Fitting an antibody to a winged helix-turn-helix regulator

How does an antibody grip a surface where acidic side chains, small greasy patches and exposed backbone lie side by side? Burying a polar group costs it its water, so a binder must supply new partners while also covering the nonpolar parts. That is the problem at this site on a winged helix-turn-helix transcriptional regulator from Enterococcus diestrammenae.

The target, possibly one domain of the protein: MEVLQTQDFTLCPKFEKAFTILGKKWNGLILDVLVEDGPQRFVDLAKKIPDVSDRVLVERLKELAAEGILVKHQNLYSLTDKGIDLENSLISVKQWSEKWITEAECS

The starting antibody Fv: VH: EVQLQESGPGLVQPSQSLSITCTVSGFSLHYNFVHWVRQSPGKGLEWLGVIYSNGLPEYNAAFISRLSISKDNSKSQVFFKMNSLQTNDTAIYFCVRDDRNSFSFQYWGQGTLVTVSA VL: DVLMTQTPLSLPVSLGDQASISCRSSQTLLDDDGIDYLEWYLQKPGQSPKLLIYKTYLIHSGVPDRFSGSGSGTDFTLKISRVEAADLGVYYCFQSQFPPHTFGGGTKLEIK

A model of the two together, with the target as the first chain:
């Protein structure tokens, strides 16, 4: 009897890390605000991101800064080159969502 | 390759306006900031202002009454305008891109000399 | 405005000497995260300034490790362990913590 060998699935550690970052609520919207509206003070970011608490927003900004995706300077948050590249990588995902996700699904 | 190049008038008469165009390549004005710095014998290096990625400027308060910075992302150009020039505005004017990670001035244009003389 | 005071204004050296340049700010440059946004630039005749050191002590890519920066708060130092001919020129400190961003007056490193 020949035993069928199952394929070992190995997740790419880099891609898994990227999904850990992108999979947290608010992170995509934080990136979008910083690309579109440029440098933002915390208060202005908090106003632009609906339903986020200040505590959660502080935590997300610290995590994104620790990942080198954004920086805080002169009390302004802005994207690094790494953050800009990440946002550019999301353009195709945004286009996909505009094509396939309906208004009813956004409730 | 990141490059910035200033193009200005060279000679300006007192009380007139200065216009300089900074043409950039190798990076996007949609994502980056461009600063203006001048260098004069009397005052050395002076930071004049910045235009942010969103098109909003911030000016050195000493110049805010006569300085305007704007850009056209599609042309890869930043525009510097300063009114009411006097002889002590004679300087080399630089456009500068900061590094998005450190905010350091890693990328400078070659500079353009502007002489204010009657 | 934050005043940046450099000393000395001129620093004559022999090749191979150690050189030390001081920069003092009129107020602390330390941000909330413990970072001093203090930079050092070298300008050679006819050229634009070139970055050497950022965040007080981090050496910019391609800058020789004989350059080092130190200090905190209001007092900062640039050191060159063994001066070479390529190191001659005018050194500027610069702060980007408080708008308007401001430069020091410069220190000319020149041969005795």
């Amino acid at each position: 009897m020949e035993v069928l060998q199952t394929q070992d699935f190995t997740l790419c550690p880099k891609f898994e890390k990227a999904f850990t970052i992108l999979g947290k609520k608010w992170n995509g919207l934080i990136l979008d605000v910083l690309v579109e509206d440029g440098p933002q003070r915390f208060v202005d970011l908090a106003k632009k991101i609906p339903d986020v608490s200040d505590r959660v927003l502080v935590e997300r900004l610290k995590e994104l800064a620790a990942e080198g995706i954004l920086v805080k300077h002169q009390n302004l948050y802005s994207l690094t080159d790494k953050g800009i590249d990440l946002e550019n990588s999301l353009i195709s995902v945004k286009q996909w969502s505009e094509k396939w996700i309906t208004e009813a699904e956004c409730s | 390759e990141v490059q910035l190049q200033e193009s200005g008038p060279g000679l300006v008469q007192p009380s007139q306006s200065l216009s300089i165009t900074c043409t950039v390549s190798g990076f996007s004005l949609h994502y980056n900031f461009v600063h203006w710095v001048r260098q004069s014998p009397g005052k050395g290096l002076e930071w004049l202002g910045v235009i942010y990625s969103n098109g909003l400027p911030e000016y050195n308060a000493a110049f805010i009454s006569r300085l305007s910075i704007s850009k056209d992302n599609s042309k890869s150009q930043v525009f510097f305008k300063m009114n009411s020039l006097q002889t002590n505005d004679t300087a080399i004017y630089f456009c500068v891109r900061d590094d998005r990670n450190s905010f350091s001035f890693q990328y400078w244009g070659q500079g353009t000399l502007v002489t204010v003389s009657a | 405005d934050v005043l940046m005071t450099q000393t000395p204004l001129s620093l004559p050296v022999s090749l191979g000497d150690q050189a030390s340049i001081s920069c003092r700010s009129s107020q602390t440059l330390l941000d909330d995260d413990g970072i001093d946004y203090l930079e050092w630039y070298l300008q050679k005749p006819g050229q634009s300034p070139k970055l050497l050191i950022y965040k007080t002590y981090l050496i910019h890519s391609g800058v020789p490790d004989r350059f080092s920066g130190s200090g905190s708060g209001t007092d900062f130092t640039l050191k060159i362990s063994r001066v070479e001919a390529a190191d001659l020129g005018v050194y500027y400190c610069f702060q980007s913590q408080f708008p308007p961003h401001t430069f020091g007056g410069g220190t000319k490193l020149e041969i005795k």

Binder residues carry the label VH or VL and are numbered sequentially along each chain, not by an antibody scheme; unlabelled residues are the target's. Every structure here, and every rise or fall in binding, comes from computation rather than measurement. Each step is compared with the baseline, the best design so far.

Q: VH F103, in CDR-H3, rests against V71 and H73 on a target strand. After VH F103->P, does binding go down?

A: Yes, it is predicted to fall, and the baseline stands. Proline only grazes H73 and the pose shifts, forming new contacts around I84 but losing hydrogen bonds to N88 and D37. Its short, rigid ring probably cannot span the patch.

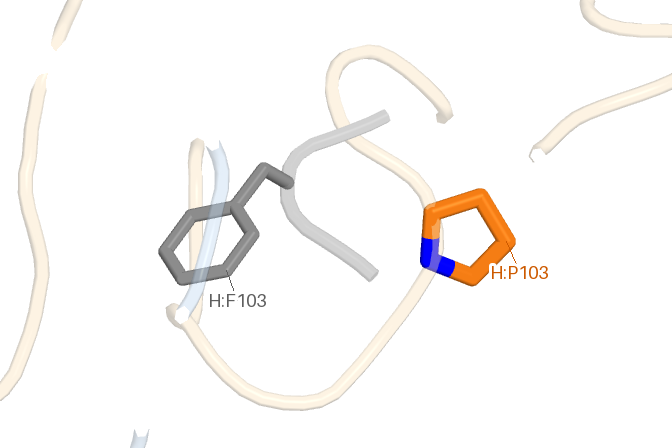
VH F103->P, with the old binder laid onto the new pose, the old side chain gray and the new orange; target residues, blue in these close-ups, are too distant to be drawn here. Here and below, any dashes link polar atoms that lie close in one sampled model; the description keeps to bonds found in a majority of the models.

Q: VL Y37, in CDR-L1, lies against H73. If the baseline acquires VL Y37->T, which way does binding move?

A: Probably nowhere; the prediction is flat, and we keep tyrosine. Threonine still meets H73, although VL D32 loses its salt bridge to K72. Neither that bridge nor the ring seems essential.

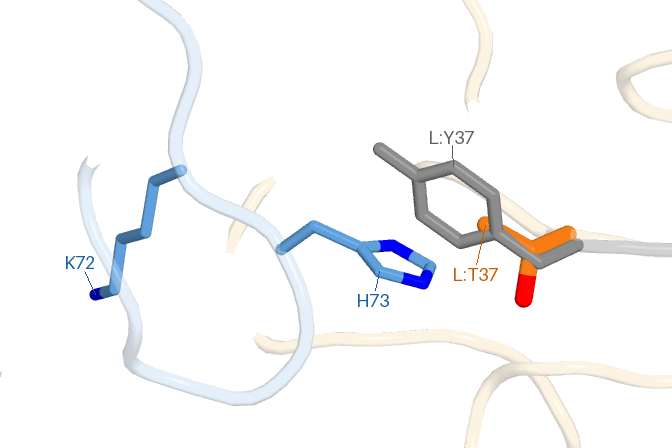
VL Y37->T beside K72 and H73.

Q: VH Y31 contacts I84 and hydrogen-bonds to N88. VH R100 bonds to S78 and the L79 backbone and lies on T80 and I84. VL D32 pairs with K72, and VL H101 bonds to Q74. Following VH Y31->I/VH R100->Y/VL D32->S/VL H101->L, how does the binder compare?

A: It is predicted to bind far worse, and no reliable pose emerges. Disturbing so many polar links together may be the cause, but no single edit can be blamed.

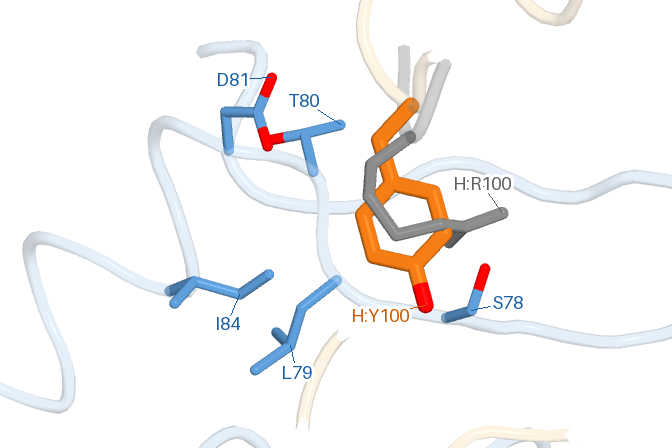
VH R100->Y near S78, L79 and T80, with the variant laid onto the earlier pose.

Q: VH N101, in CDR-H3, hydrogen-bonds to the backbone of D81. What is the net effect of VH N101->L?

A: A large predicted loss, leaving the binder's placement uncertain. Leucine is similar in size but cannot hydrogen-bond through its side chain, which suggests that this spot needs a polar partner.

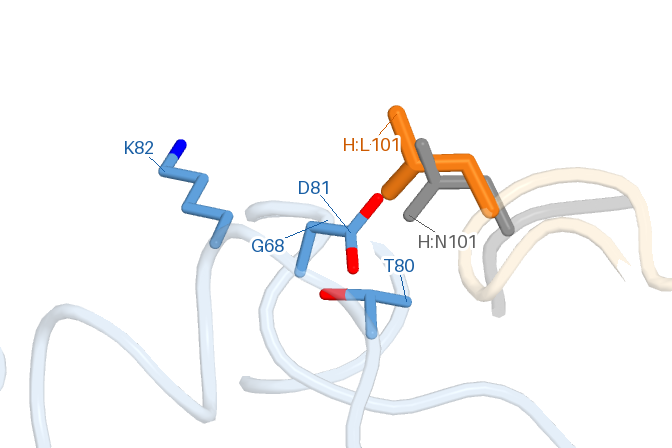
VH N101->L near T80 and D81, with the variant laid onto the earlier pose.

Q: Consider VL Y37 against H73 again. If VL Y37->W were the only difference, would binding remain the same?

A: No, it is predicted to increase greatly, and this becomes the baseline. Tryptophan sits against H73, and the K72 salt bridge passes from VL D32 to VL D33. Since threonine and tyrosine fare alike, the gain may need the broad indole face, the rearranged loop, or both.

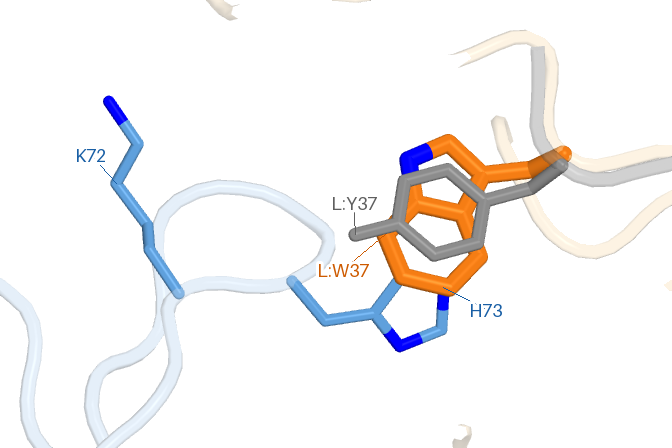
VL Y37->W beside K72 and H73.

Q: VH Y52 rests on P39, VH D99 sits near the like-charged D81, and VL D33 pairs with K72. VL S96 bonds through its backbone to H73 and Q74, with a further bond to H73. What verdict would you give VH Y52->Q/VH D99->Q/VL D33->A/VL S96->I?

A: Strongly unfavourable in the prediction, with no dependable pose, so the baseline holds. Losing a ring and a salt bridge may outweigh any relief of repulsion.

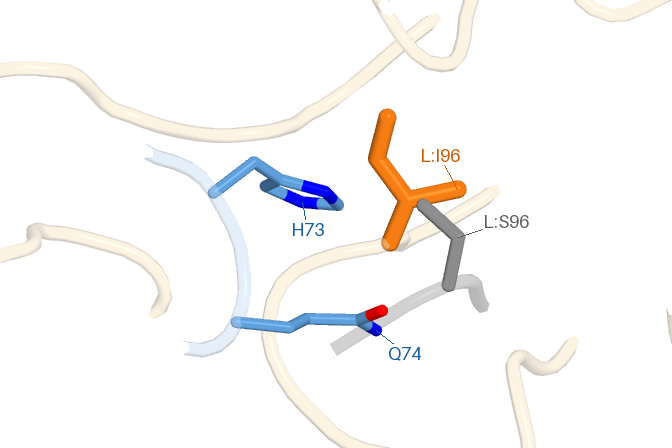
VL S96->I beside H73 and Q74.

Q: Take VL S96 alone, in CDR-L3, with its bonds to H73 and Q74. Does VL S96->T lower binding?

A: No, predicted binding stays level, and serine remains. Threonine keeps the hydroxyl and all those bonds, and its extra methyl apparently adds little.

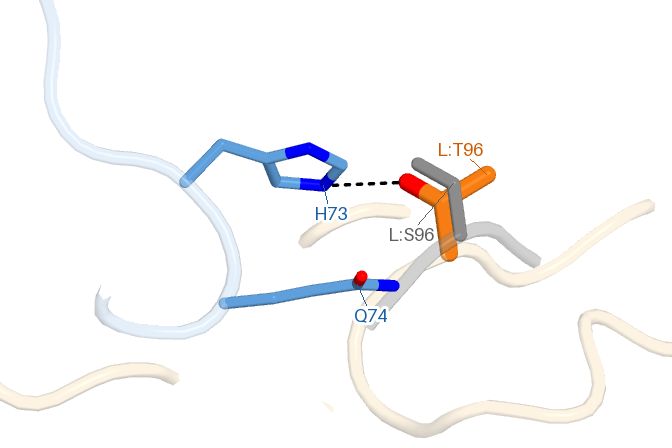
VL S96->T beside H73 and Q74.

Q: In this baseline, VH N101 bonds to both the backbone and side chain of D81. Where would VH N101->H send binding?

A: Downward, the model predicts, so asparagine stays. Histidine leans on T80 and VH R100 settles against D81, but the hydrogen bonds to D81 vanish. Polarity alone seems insufficient; the amide's geometry probably matters.

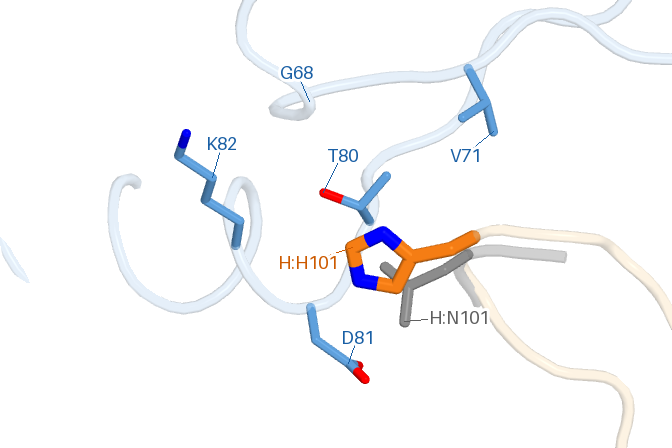
VH N101->H near T80, D81 and K82.

Q: VH Y31 meets I84 and N88, VH F33 covers P39, VH F103 covers V71 and H73, and VL S96 bonds to H73 and Q74. How does VH Y31->W/VH F33->Y/VH F103->Y/VL S96->G compare with the baseline?

A: Its predicted binding is far worse, and no trustworthy pose is found. Three enlarged rings may crowd the interface, or glycine may loosen CDR-L3; we cannot tell which.

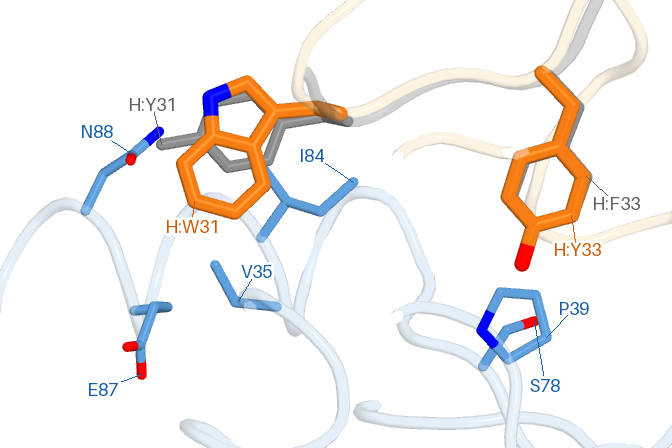
VH Y31->W/VH F33->Y near P39, I84 and N88, with the variant laid onto the earlier pose.

Q: VH S53 brushes G38 and P39, VL D32 now has no lasting contact, VL S96 bonds to H73 and Q74, and VL P99 skims Q74. What is the net effect of VH S53->A/VL D32->S/VL S96->Y/VL P99->I?

A: A large computed loss, with the pose unresolved. Adding bulk while removing a proline could reshape CDR-L3, though that is only an inference.

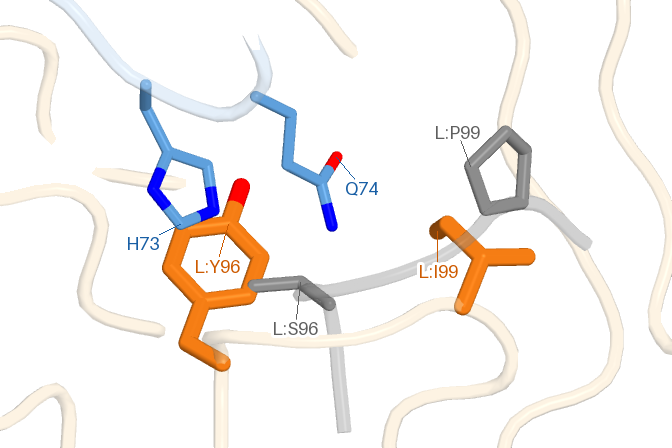
VL S96->Y/VL P99->I beside H73 and Q74.

Q: Suppose VL S96, bonded to H73 and Q74, takes on a charge. With VL S96->E alone, would binding remain the same?

A: Yes, roughly, by prediction, and the baseline is unchanged. Glutamate trades the extra H73 bond for packing and retains the backbone bonds, which are likely what counts here.

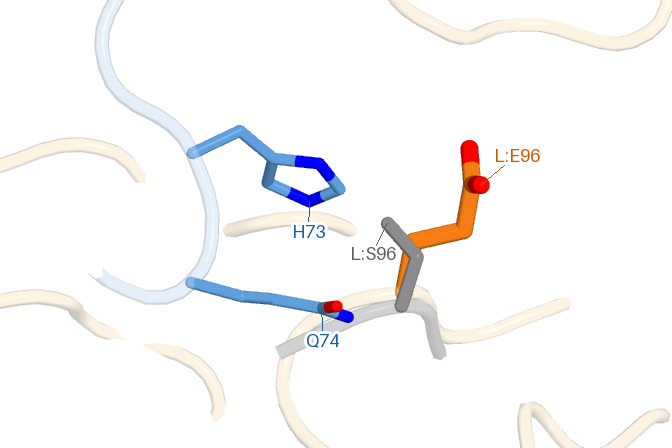
VL S96->E beside H73 and Q74.

Q: VH H30 grazes V35, VH N54 bonds to the D37 backbone and touches G38, VH F103 covers V71 and H73, and VL Q97 brushes Q74. What verdict would you give VH H30->R/VH N54->G/VH F103->M/VL Q97->T?

A: Favourable; predicted binding rises, and all four edits enter the baseline. Arginine forms a salt bridge with E36, glycine gives up the D37 bond, methionine still covers V71 and H73, and threonine stays marginal. The new charge pair is a plausible cause, but it is not tested alone.

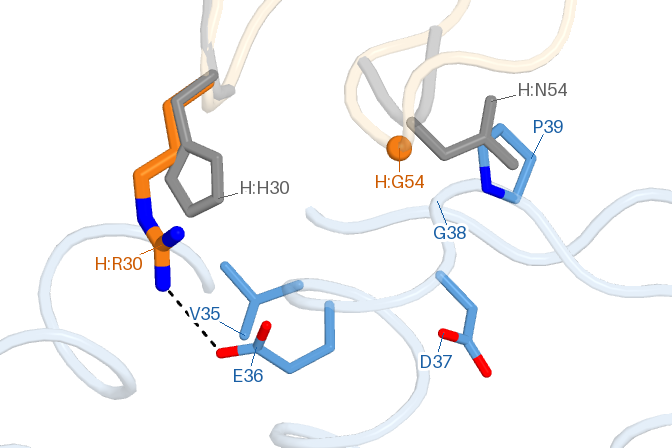
VH N54->G/VH H30->R near E36, D37 and G38.

Q: VH D99 is near D81, VL Y57 has no lasting contact, VL S96 bonds to H73 and Q74, and VL H101 now only skims those two. After VH D99->N/VL Y57->S/VL S96->N/VL H101->N, does binding go down?

A: No, it is predicted to hold level, and the baseline stays. The repulsion disappears and VL N101 bonds to Q74, while VL N96 keeps only the backbone bonds. These changes may be minor, or may cancel.

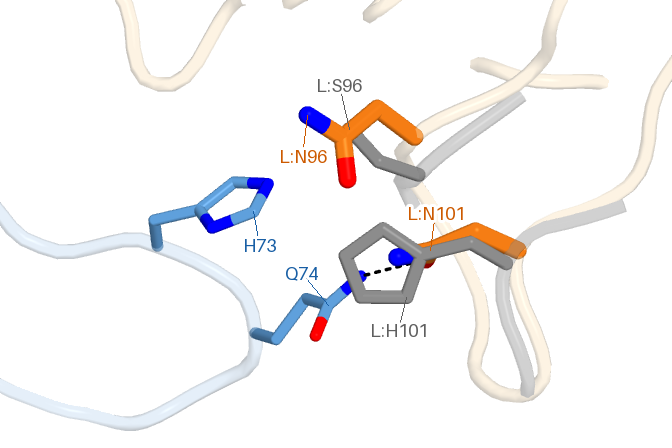
VL S96->N/VL H101->N beside H73 and Q74.

Q: VH Y31 now lies on V35 and I84 and bonds to N88. VL T97 and VL F98 brush Q74, and VL P99 presses on it. Which way would VH Y31->K/VL T97->V/VL F98->Y/VL P99->S move binding?

A: Sharply downward in the prediction, so none is kept. Lysine retains only I84, VH R30 loses its bridge to E36, and all three VL residues merely skim Q74. A weakened CDR-H1 grip is a likely contributor.

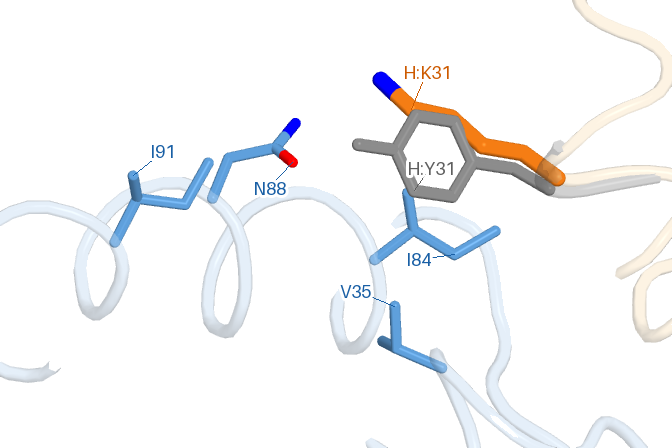
VH Y31->K near V35, I84 and N88.

Q: VH R100 bonds to S78 and L79 and lies on T80, VH M103 covers V71 and H73, VL S96 bonds to H73 and Q74, and VL F98 grazes Q74. Following VH R100->K/VH M103->V/VL S96->D/VL F98->M, how does the binder compare?

A: It is predicted to bind far worse, and the baseline stands. Lysine lies on T80 and I84 without either hydrogen bond, aspartate bonds only to H73, and methionine has no stable contact. Valine keeps its patch and VL H101 gains packing on Q74, while VH Y31 leaves V35. The lost hydrogen bonds may explain the drop, though no edit is isolated.

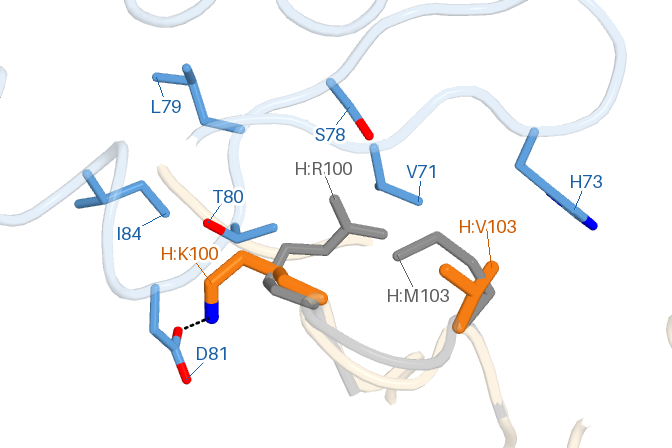
VH R100->K/VH M103->V near V71, H73, S78 and L79.

The best design overall carries VH H30->R/VH N54->G/VH F103->M/VL Y37->W/VL Q97->T. It is predicted to bind far better than the start, with a confidently modelled interface.

Its sequence: VH: EVQLQESGPGLVQPSQSLSITCTVSGFSLRYNFVHWVRQSPGKGLEWLGVIYSGGLPEYNAAFISRLSISKDNSKSQVFFKMNSLQTNDTAIYFCVRDDRNSMSFQYWGQGTLVTVSA VL: DVLMTQTPLSLPVSLGDQASISCRSSQTLLDDDGIDWLEWYLQKPGQSPKLLIYKTYLIHSGVPDRFSGSGSGTDFTLKISRVEAADLGVYYCFQSTFPPHTFGGGTKLEIK

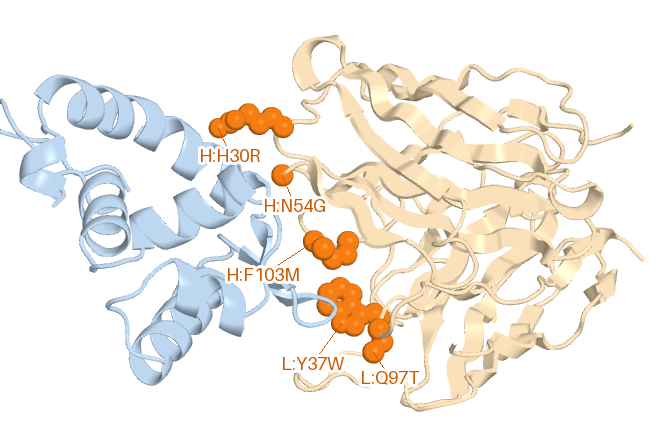
The final complex, with the target pale blue, the binder pale orange and the side chains that differ from the start as orange spheres.

So what does this target want? Single edits give the firmest lessons. The predictions favor tryptophan at VL 37 against H73, asparagine at VH 101 bonding to D81, and a side chain that reaches V71 and H73 from VH 103, such as phenylalanine or methionine. VL 96 accepts serine, threonine or glutamate, each keeping its backbone bonds to H73 and Q74.

More tentatively, they favor arginine at VH 30 for E36, tyrosine at VH 31 for V35, I84 and N88, and arginine at VH 100 for S78 and L79. The best design also keeps rings at VH 33 and VH 52 over P39, aspartate at VL 33 for K72, and proline at VL 99 against Q74. The predictions argue against proline at VH 103, leucine or histidine at VH 101, and stripping several polar contacts at once.